# Variants of a minibinder against the acetolactate synthase small subunit

The target is the small subunit of acetolactate synthase from *Haemophilus influenzae*.

Target sequence: MRRILSVLLENESGALSRVVGLFSQRAFNIESLTVAPTDDPTLSRMTIEAVGDAQALEQIEKQLHKLVDVFKVVNLSEQEHIEREIVLAKVRAVGSSRDEIKRLADIFRGQIVDVTPKSYTIQLSGTNDKVDAFISALKEETTLLEIVRSGLISVSRGEKNIL

Starting binder sequence: SREEELRRPYPNPVTIHLSLRRGDEQRFVNVQLPAGVTLAEVLELMKQFVTLWGENLGVSDDEIRALLDRIERDGAFTHDGNKVLAEIRLEVAQ

Predicted structure:
Amino acid sequence: MRRILSVLLENESGALSRVVGLFSQRAFNIESLTVAPTDDPTLSRMTIEAVGDAQALEQIEKQLHKLVDVFKVVNLSEQEHIEREIVLAKVRAVGSSRDEIKRLADIFRGQIVDVTPKSYTIQLSGTNDKVDAFISALKEETTLLEIVRSGLISVSRGEKNIL
Amino acid sequence: SREEELRRPYPNPVTIHLSLRRGDEQRFVNVQLPAGVTLAEVLELMKQFVTLWGENLGVSDDEIRALLDRIERDGAFTHDGNKVLAEIRLEVAQ
Repeated sequence: MRRILSVLLENESGALSRVVGLFSQRAFNIESLTVAPTDDPTLSRMTIEAVGDAQALEQIEKQLHKLVDVFKVVNLSEQEHIEREIVLAKVRAVGSSRDEIKRLADIFRGQIVDVTPKSYTIQLSGTNDKVDAFISALKEETTLLEIVRSGLISVSRGEKNIL
Repeated sequence: SREEELRRPYPNPVTIHLSLRRGDEQRFVNVQLPAGVTLAEVLELMKQFVTLWGENLGVSDDEIRALLDRIERDGAFTHDGNKVLAEIRLEVAQ
């Protein structure tokens, strides 16, 4: 079962460490974890993409609510939401592959953000599936030199908010 | 000294970027921490992430231990092993 949790917590390393400690059980896989401060610099928002047993995910969600550092927990997977990540992909781009890589970037609506004589760096934003498909397509055309992914961020659709 | 270095607070916010990949599976961490966090706290979080994700990916205990030792020694690094790729970066805000 895949679950996206949005957590509002204190902007402090100890608070983060306590939250991560709840996930040390092997029944969970955290696919990505993203933490950034809100407009209030004492508060951070954490986005957790987790895959695991449904009962175990429910228990962890309840345990998150009990942490003194945690102010709110929302299960975004149970409502309409938007999810995105950004990837920066550096690839070898020599000879004829330079044209093919440019074409792939255009097809996926990514942007070439750096050019050297032997490489391109491409920025793409989208869902995990779009990013994975892009990386797979690049692997068929060239050597991947470096892939950097931001991790998932997510908000509910409409007027709902966590604040 | 080493102990003084570990206790030194960062004057600006820092970001831990961490990824682990084994085969077709990968895990991503992007965590911003406030000014005043110490190097010791950053290294402990990095080790916590590597332990958790290494176990989830089925990375061997020996390879996890090697990654933890390297975090303790070097902090940020890139590891290109036969079975696992690890990239750990620390950005300090300007």

All structures, and the effects of all swaps, are inferred from computational predictions rather than measured.

## 1. p.Asn30Gln, p.Pro34Ser, p.Asn56Gln

Binder Asn30, in strand 2, pairs backbones with target Leu33 and Val35 and hydrogen-bonds to the target's Ser150 backbone. Binder Pro34, in a loop, touches target Asn11, while binder Asn56, in helix 2, contacts target Phe28 and Asn29. With these swaps installed, the binder is predicted to be far inferior, and the start remains the working design. The mutant cannot be placed reliably on the target, so contacts offer no explanation.

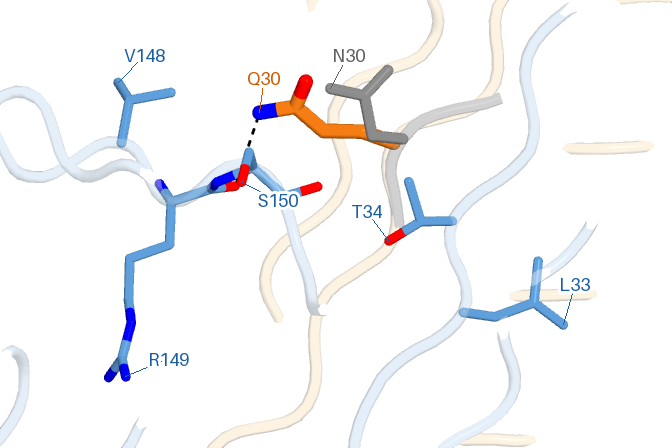
The p.Asn30Gln site near target Leu33, Thr34 and Ser150, with the old side chain gray, the new one orange and target residues blue. Each close-up shows one of several predicted models, with close polar atoms joined by dashes; a bond that most other predictions lack is treated as absent in the text.

## 2. p.Phe28Lys, p.Phe49Val, p.Trp53Val

Binder Phe28, in strand 2, pairs backbones with target Glu31 and Leu33 and rests against target Arg149. In helix 2, Phe49 covers target Val20, and Trp53 touches target Ile30 and Leu33, hydrogen-bonding to the former's backbone. The mutant is annotated as roughly preserving predicted affinity and is not adopted. Binder Lys28 keeps the pairing and forms a salt bridge with target Glu85, though it lies near the positive Arg149. The valines make little or no target contact, so gains and losses may cancel.

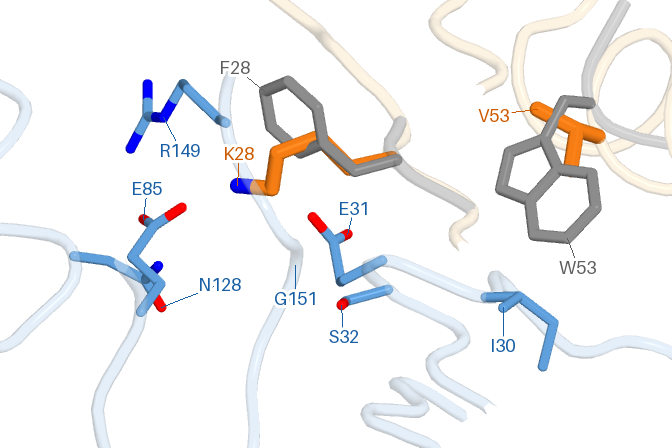
Swaps p.Phe28Lys and p.Trp53Val with target Ile30, Glu31, Glu85 and Arg149.

## 3. p.Trp53Leu

Binder Trp53, which lies against target Ile30 and Leu33, now changes alone. The mutant is expected to bind more strongly than the working design and replaces it. Leu53 loses the hydrogen bond but still touches target Ile30, whose backbone now bonds to binder Arg27 and Asn56. Leucine plausibly makes room for these neighbours while keeping a nonpolar contact that valine is too short to make.

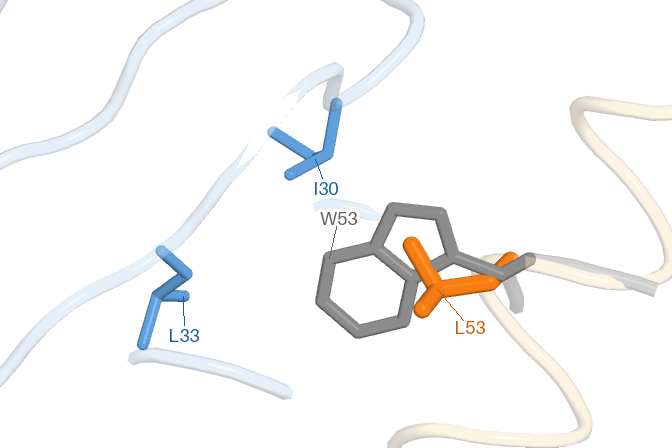
Swap p.Trp53Leu with target Ile30 and Leu33.

## 4. p.Val29Tyr

Binder Val29, in strand 2, sits against target Leu33. With tyrosine installed, the binder is predicted to be far inferior, and valine stays. The new residue reaches target Ile30, Ser32 and Leu33, but binder Phe28 loses its backbone pairing and binder Arg27 its bond to target Ile30. The bulky ring probably wedges the strands apart, a cost that extra side-chain contact does not repay.

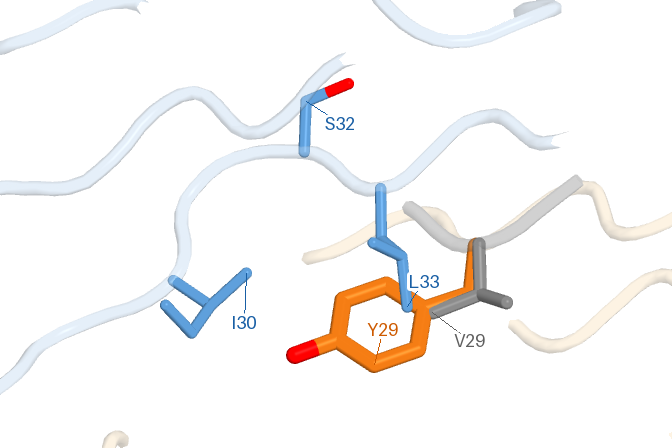
Swap p.Val29Tyr with target Ile30, Ser32 and Leu33.

## 5. p.Pro34Tyr, p.Gln48Asp, p.Leu52Asn

Binder Pro34 touches target Asn11. In helix 2, Gln48 hydrogen-bonds to target Ser17 and leans on target Val20, while Leu52 meets target Phe23 and Ile30. The mutant is annotated as sharply lowering predicted affinity and is set aside. No dependable arrangement of the complex emerges. Short polar side chains may suit this partly nonpolar face poorly, but no single swap can be blamed.

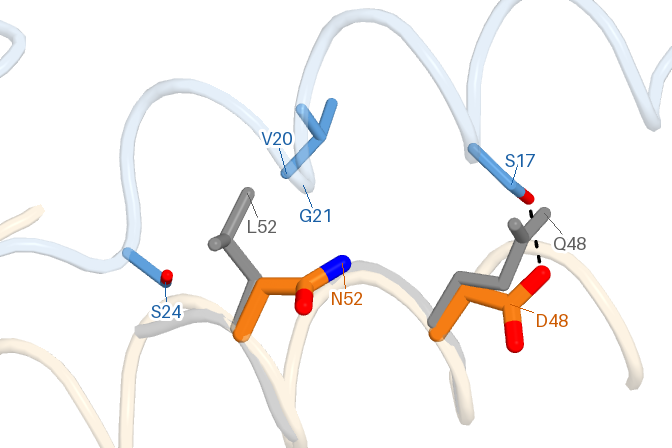
Swaps p.Leu52Asn and p.Gln48Asp with target Ser17, Val20 and Ser24, the old binder superimposed on the new pose.

## 6. p.Arg27Lys, p.Val31Phe, p.Leu52Glu

Binder Arg27 forms a salt bridge with target Glu31 and bonds to the target's Ile30 backbone. Binder Val31 touches target Leu16 and Val35, and binder Leu52 touches target Phe23 and Ile30. The mutant is expected to bind far more weakly than the working design, which stands. Lys27 and Phe31 keep their predecessors' partners, while Glu52 trades target Ile30 for Ser24. These modest changes do not explain so large a drop, although crowding at binder position 31 or a charge against target Phe23 could contribute.

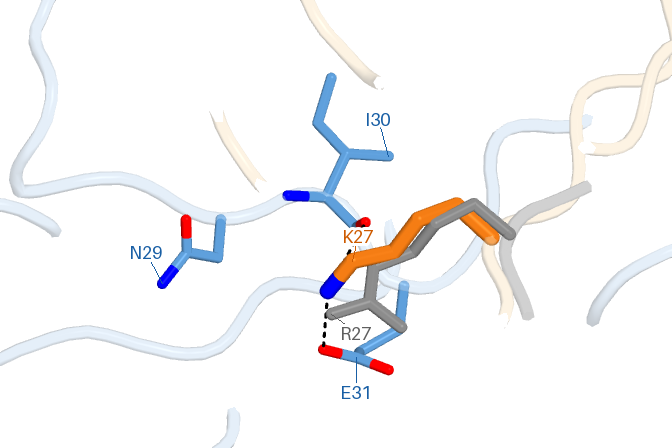
Swap p.Arg27Lys with target Asn29, Ile30 and Glu31.

## 7. p.His17Asn, p.Phe28Ile, p.Asn56Gln

Binder His17, in strand 1, has no consistent target partner. Binder Phe28 pairs with the target strand and touches target Ser32 and Arg149, and binder Asn56 hydrogen-bonds to target Asn29 and Ile30. With these swaps installed, the binder is predicted to be superior and becomes the working design. Its Ile28 preserves the pairing, and its Gln56 bonds to the backbones of target Phe28 and Ile30. Glutamine's longer reach may help, but its effect is not isolated, and it did not rescue mutant 1.

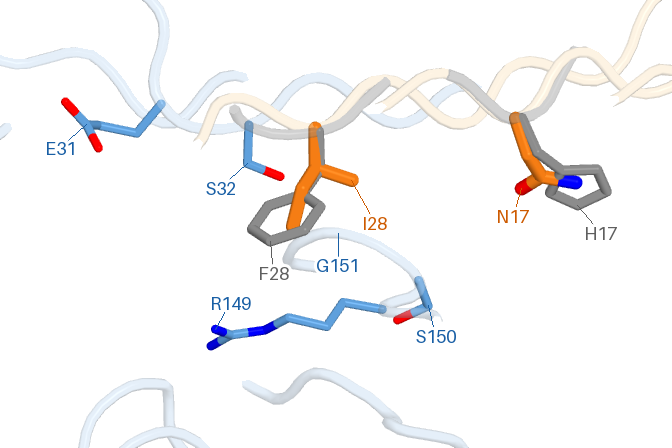
Swaps p.Phe28Ile and p.His17Asn with target Glu31, Ser32 and Arg149.

## 8. p.Ile28Phe

Binder Ile28, paired with target Glu31 and Leu33 and touching target Arg149, reverts to phenylalanine. The mutant is annotated as roughly preserving predicted affinity, so isoleucine stays. Phenylalanine makes the same contacts, although binder Asn30 loses its bond to target Ser150. The gain in mutant 7 therefore probably comes from binder position 17, position 56 or both.

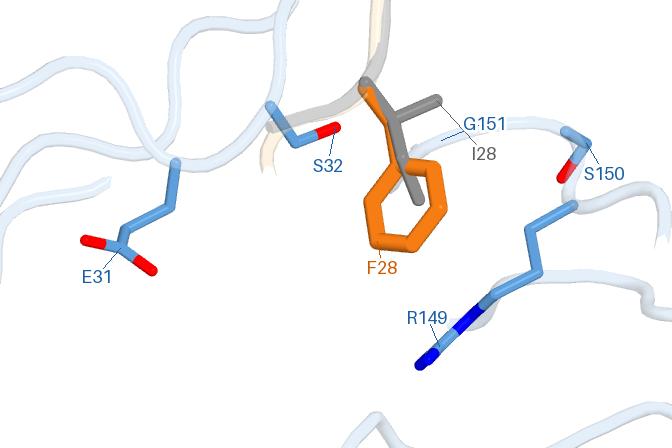
Swap p.Ile28Phe with target Glu31, Arg149 and Ser150.

## 9. p.Arg2Asp, p.Ile28Phe, p.Val59Leu

The same reversion is joined by swaps at binder Arg2, in helix 1, and Val59, in a loop, neither of which engages the target. Binding is expected to be on par with the working design, which is kept. Binder Asp2 and Leu59 also stay off the interface, and binder Phe28 retains the pairing. Position 28 seems tolerant, perhaps because it works mainly through its backbone.

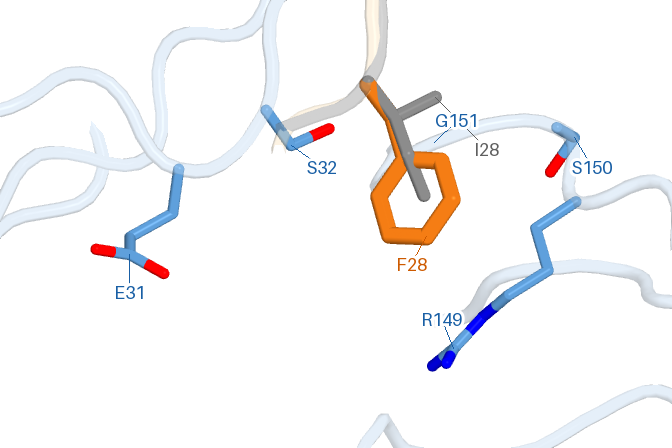
Swap p.Ile28Phe with target Glu31, Ser32 and Arg149.

## 10. p.Val29Ala, p.Leu43Ile, p.Ala76Ser

Binder Val29 touches target Leu33, whereas binder Leu43, in helix 2, and Ala76, in a loop, lack lasting target contacts. With these swaps installed, the binder is predicted to be inferior and is not adopted. Ala29 only grazes target Leu33, and the other new residues remain unengaged. The cost could lie in thinner packing or in indirect effects on the binder's fold.

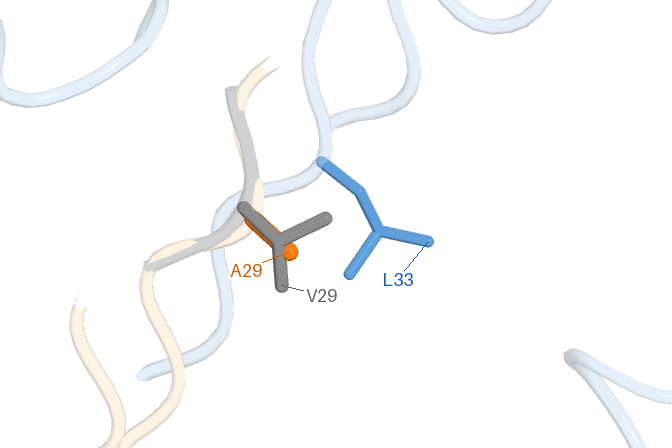
Swap p.Val29Ala with target Leu33.

## 11. p.Asn30Pro, p.Gln48Glu, p.Gln56Ser

All three binder residues make hydrogen bonds: Asn30 to target Leu33, Val35 and Ser150, Gln48 to target Ser17, and Gln56 to target Phe28 and Ile30. The mutant is annotated as greatly lowering predicted affinity and is dropped. Its position on the target is too uncertain for contacts to be read. Proline is a plausible cause, since it lacks the backbone NH used in strand pairing, but the other swaps may contribute.

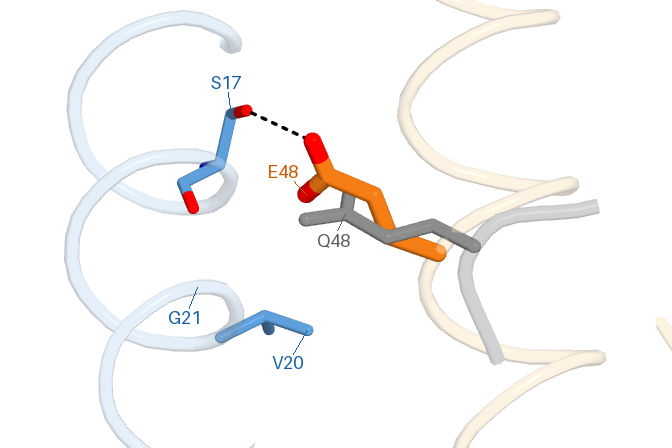
Swap p.Gln48Glu with target Ser17, Val20 and Gly21.

## 12. p.Phe49Leu, p.Gln56Ser, p.Ala76Ser

Binder Phe49 spans target Val20 and Leu33, binder Gln56 bonds to target Phe28 and Ile30, and binder Ala76 has no regular partner. The mutant is expected to bind more weakly than the working design, which remains. Leu49 no longer reaches target Leu33, Ser56 loses the bond to target Phe28, and Ser76 adds no contact. Smaller side chains may leave helix 2 less firmly seated.

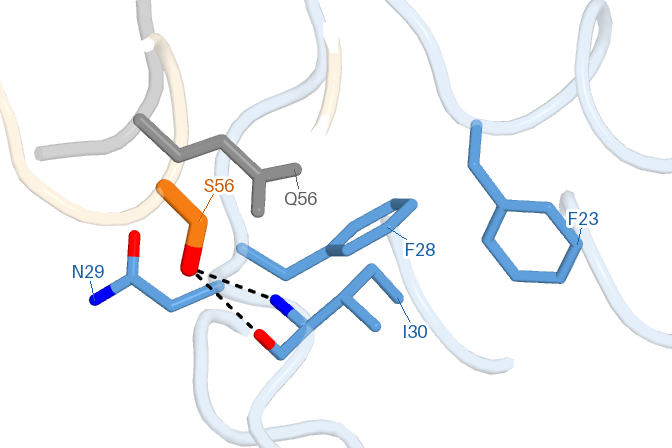
Swap p.Gln56Ser with target Phe28, Asn29 and Ile30.

## 13. p.Ile28Gln, p.Gln32Trp, p.Gln48Ser

Binder Ile28 and Gln32 pair with the target strand, the latter at target Val35 while also touching target Pro37. Binder Gln48 engages target Ser17 and Val20. With these swaps installed, the binder is predicted to be far inferior and is discarded. The pairing survives, but Ser48 loses target Ser17 and scarcely reaches Val20, and a salt bridge between binder Arg89 and target Glu146 disappears. A loosened hold on the target helix is a reasonable, though unisolated, explanation.

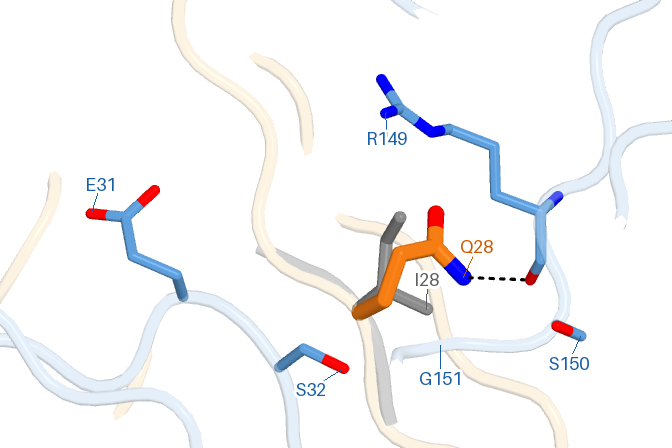
Swap p.Ile28Gln with target Glu31, Ser32 and Arg149.

## 14. p.Arg27Tyr

Binder Arg27 complements the negative charge of target Glu31 and bonds to the target's Ile30 backbone. The mutant is annotated as lowering predicted affinity, so arginine stays. Tyrosine still touches target Glu31 and hydrogen-bonds to target Asn29, but the salt bridge and the Ile30 bond are gone, as is the bridge from binder Arg89. A neutral ring appears to be a poor substitute for a flexible cation here.

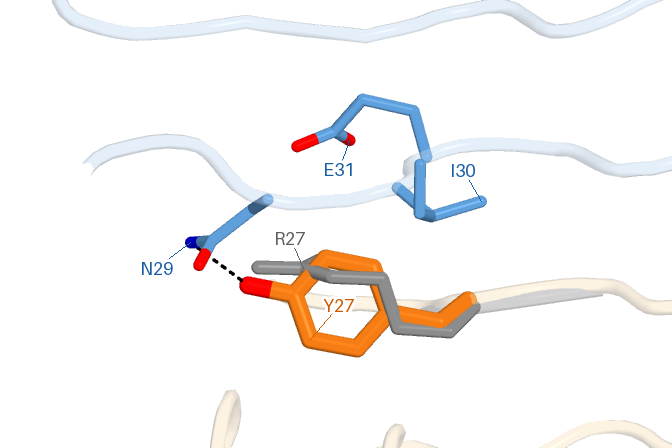
Swap p.Arg27Tyr with target Asn29, Ile30 and Glu31.

## 15. p.Val29Ala, p.Lys83Gly, p.Ala86Leu

Binder Val29 rests on target Leu33, while binder Lys83, in a loop, and Ala86, in strand 4, have no persistent target contact. The mutant is expected to bind slightly more strongly and becomes the working design. Ala29 again only brushes target Leu33, and Gly83 and Leu86 stay unengaged. Elsewhere, binder Asn17 gains a bond to the target's Arg149 backbone, and binder Arg89 meets target Val148. Because mutant 10 also carries Ala29, the accompanying swaps probably make the difference, perhaps by adjusting the binder's sheet.

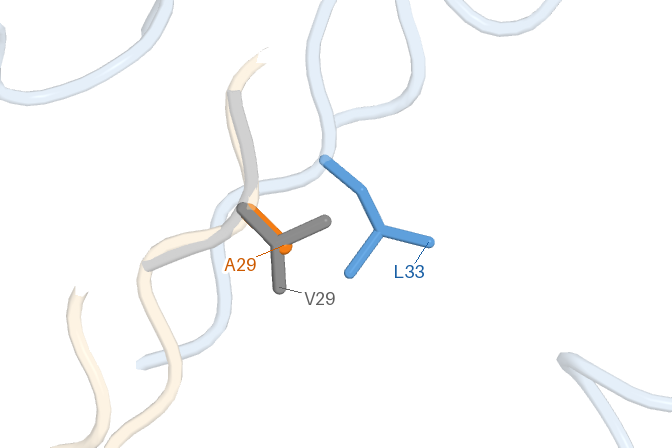
Swap p.Val29Ala beside target Leu33.

## 16. p.Pro34Leu

Binder Pro34 follows strand 2 and touches target Asn11. With leucine installed, the binder is predicted to be inferior, and proline stays. Leu34 keeps that contact and adds target Pro41, but binder Leu33 leaves target Ser13, and binder Gln26 and Gln56 lose their bonds to target Arg149 and Phe28, respectively. Proline's rigid ring may help hold the adjoining strand in place.

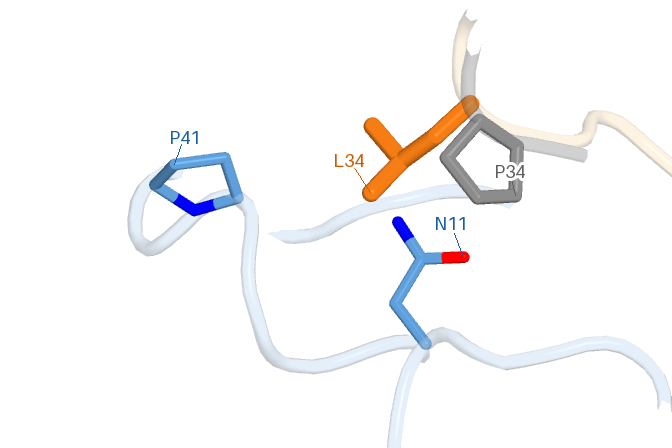
Swap p.Pro34Leu with target Asn11 and Pro41.

## 17. p.Leu33Met, p.Pro34Leu, p.Phe49Trp

Binder Leu33 touches target Ser13, binder Pro34 meets target Asn11, and binder Phe49 covers target Val20 and Leu33. The mutant is annotated as lowering predicted affinity and is not kept. Met33 shifts to target Leu16, which binder Val31 no longer touches. Leu34 adds target Pro37 and Pro41, while Trp49 retains only target Val20. Since p.Pro34Leu is unfavorable alone, it may account for the decline.

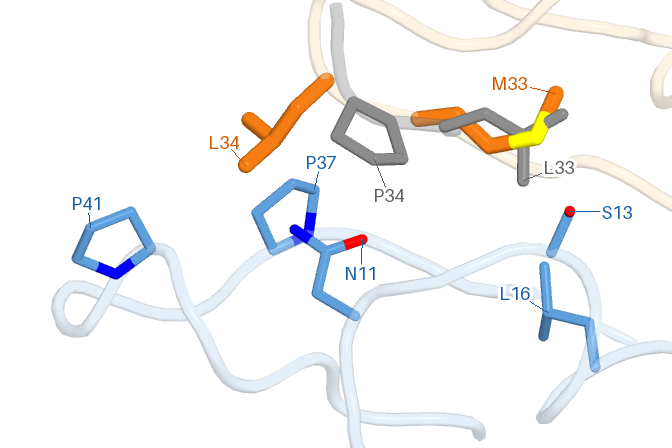
Swaps p.Pro34Leu and p.Leu33Met with target Asn11, Ser13, Leu16, Pro37 and Pro41.

## 18. p.Leu33Phe, p.Phe49Tyr, p.Gln56Met

Binder Leu33 lies on target Ser13, binder Phe49 lies on target Val20 and Leu33, and binder Gln56 bonds to target Phe28 and Ile30. The mutant is expected to bind far more weakly than the working design, which is retained. Phe33 meets target Leu16, apparently displacing binder Val31, while Tyr49 keeps the same partners. Met56 still touches target Asn29 but has no side-chain amide to make the former hydrogen bonds. Crowding and lost bonds may both contribute.

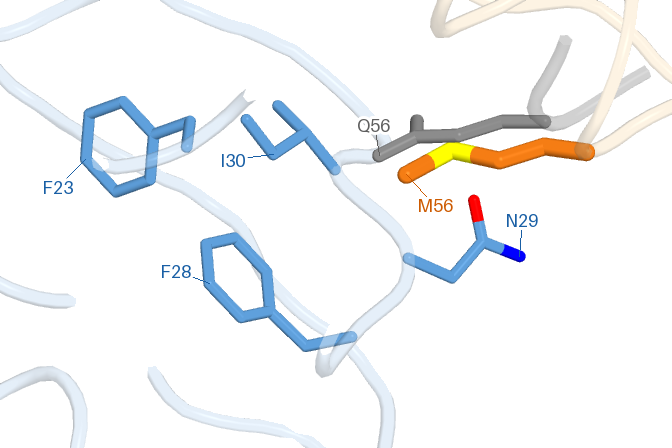
Swap p.Gln56Met with target Phe28, Asn29 and Ile30.

## The best design and what the target favors

Mutant 15 is the best design overall and is predicted to bind far better than the start. It carries p.His17Asn, p.Phe28Ile, p.Val29Ala, p.Trp53Leu, p.Asn56Gln, p.Lys83Gly and p.Ala86Leu.

Final binder sequence: SREEELRRPYPNPVTINLSLRRGDEQRIANVQLPAGVTLAEVLELMKQFVTLLGEQLGVSDDEIRALLDRIERDGAFTHDGNGVLLEIRLEVAQ

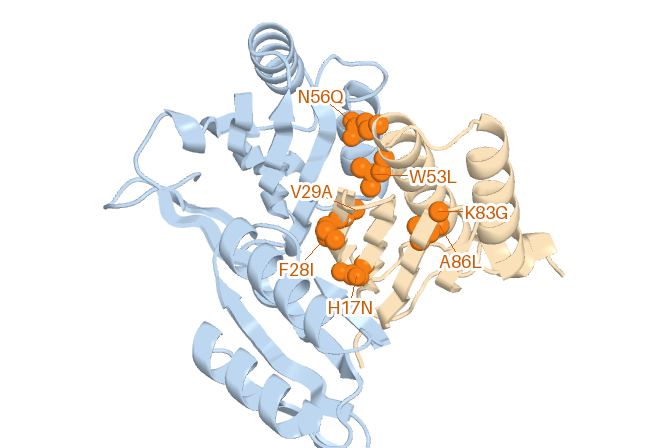
The whole final complex, with the target pale blue, the binder pale orange and side chains that differ from the start as orange spheres.

The predictions favor a binder strand that pairs with target Glu31, Leu33 and Val35 through the backbone at positions 28, 30 and 32. Along this binder strand, they favor arginine at 27 opposite target Glu31, a small side chain at 29, and proline just beyond it at 34. Position 28 accepts isoleucine or phenylalanine, and the best design keeps aliphatic residues at 31 and 33.

On binder helix 2, the favored pattern is a nonpolar patch with hydrogen-bonding amides at its edges. Binder Leu45, Phe49, Leu52 and Leu53 cover target Leu16, Val20, Phe23 and Ile30, while glutamines at 48 and 56 reach target Ser17 and the target backbone at Phe28 and Ile30. Only the preference for leucine over tryptophan at 53 is isolated in this helix.

The clearest things to avoid in the binder are tyrosine at 27 or 29 and leucine at 34, each of which gains contacts yet lowers predicted affinity. With less certainty, the combined mutants also argue against proline within the paired strand, aromatic bulk at 31 or 33, polar residues at 52, and loss of the amides at 48 and 56.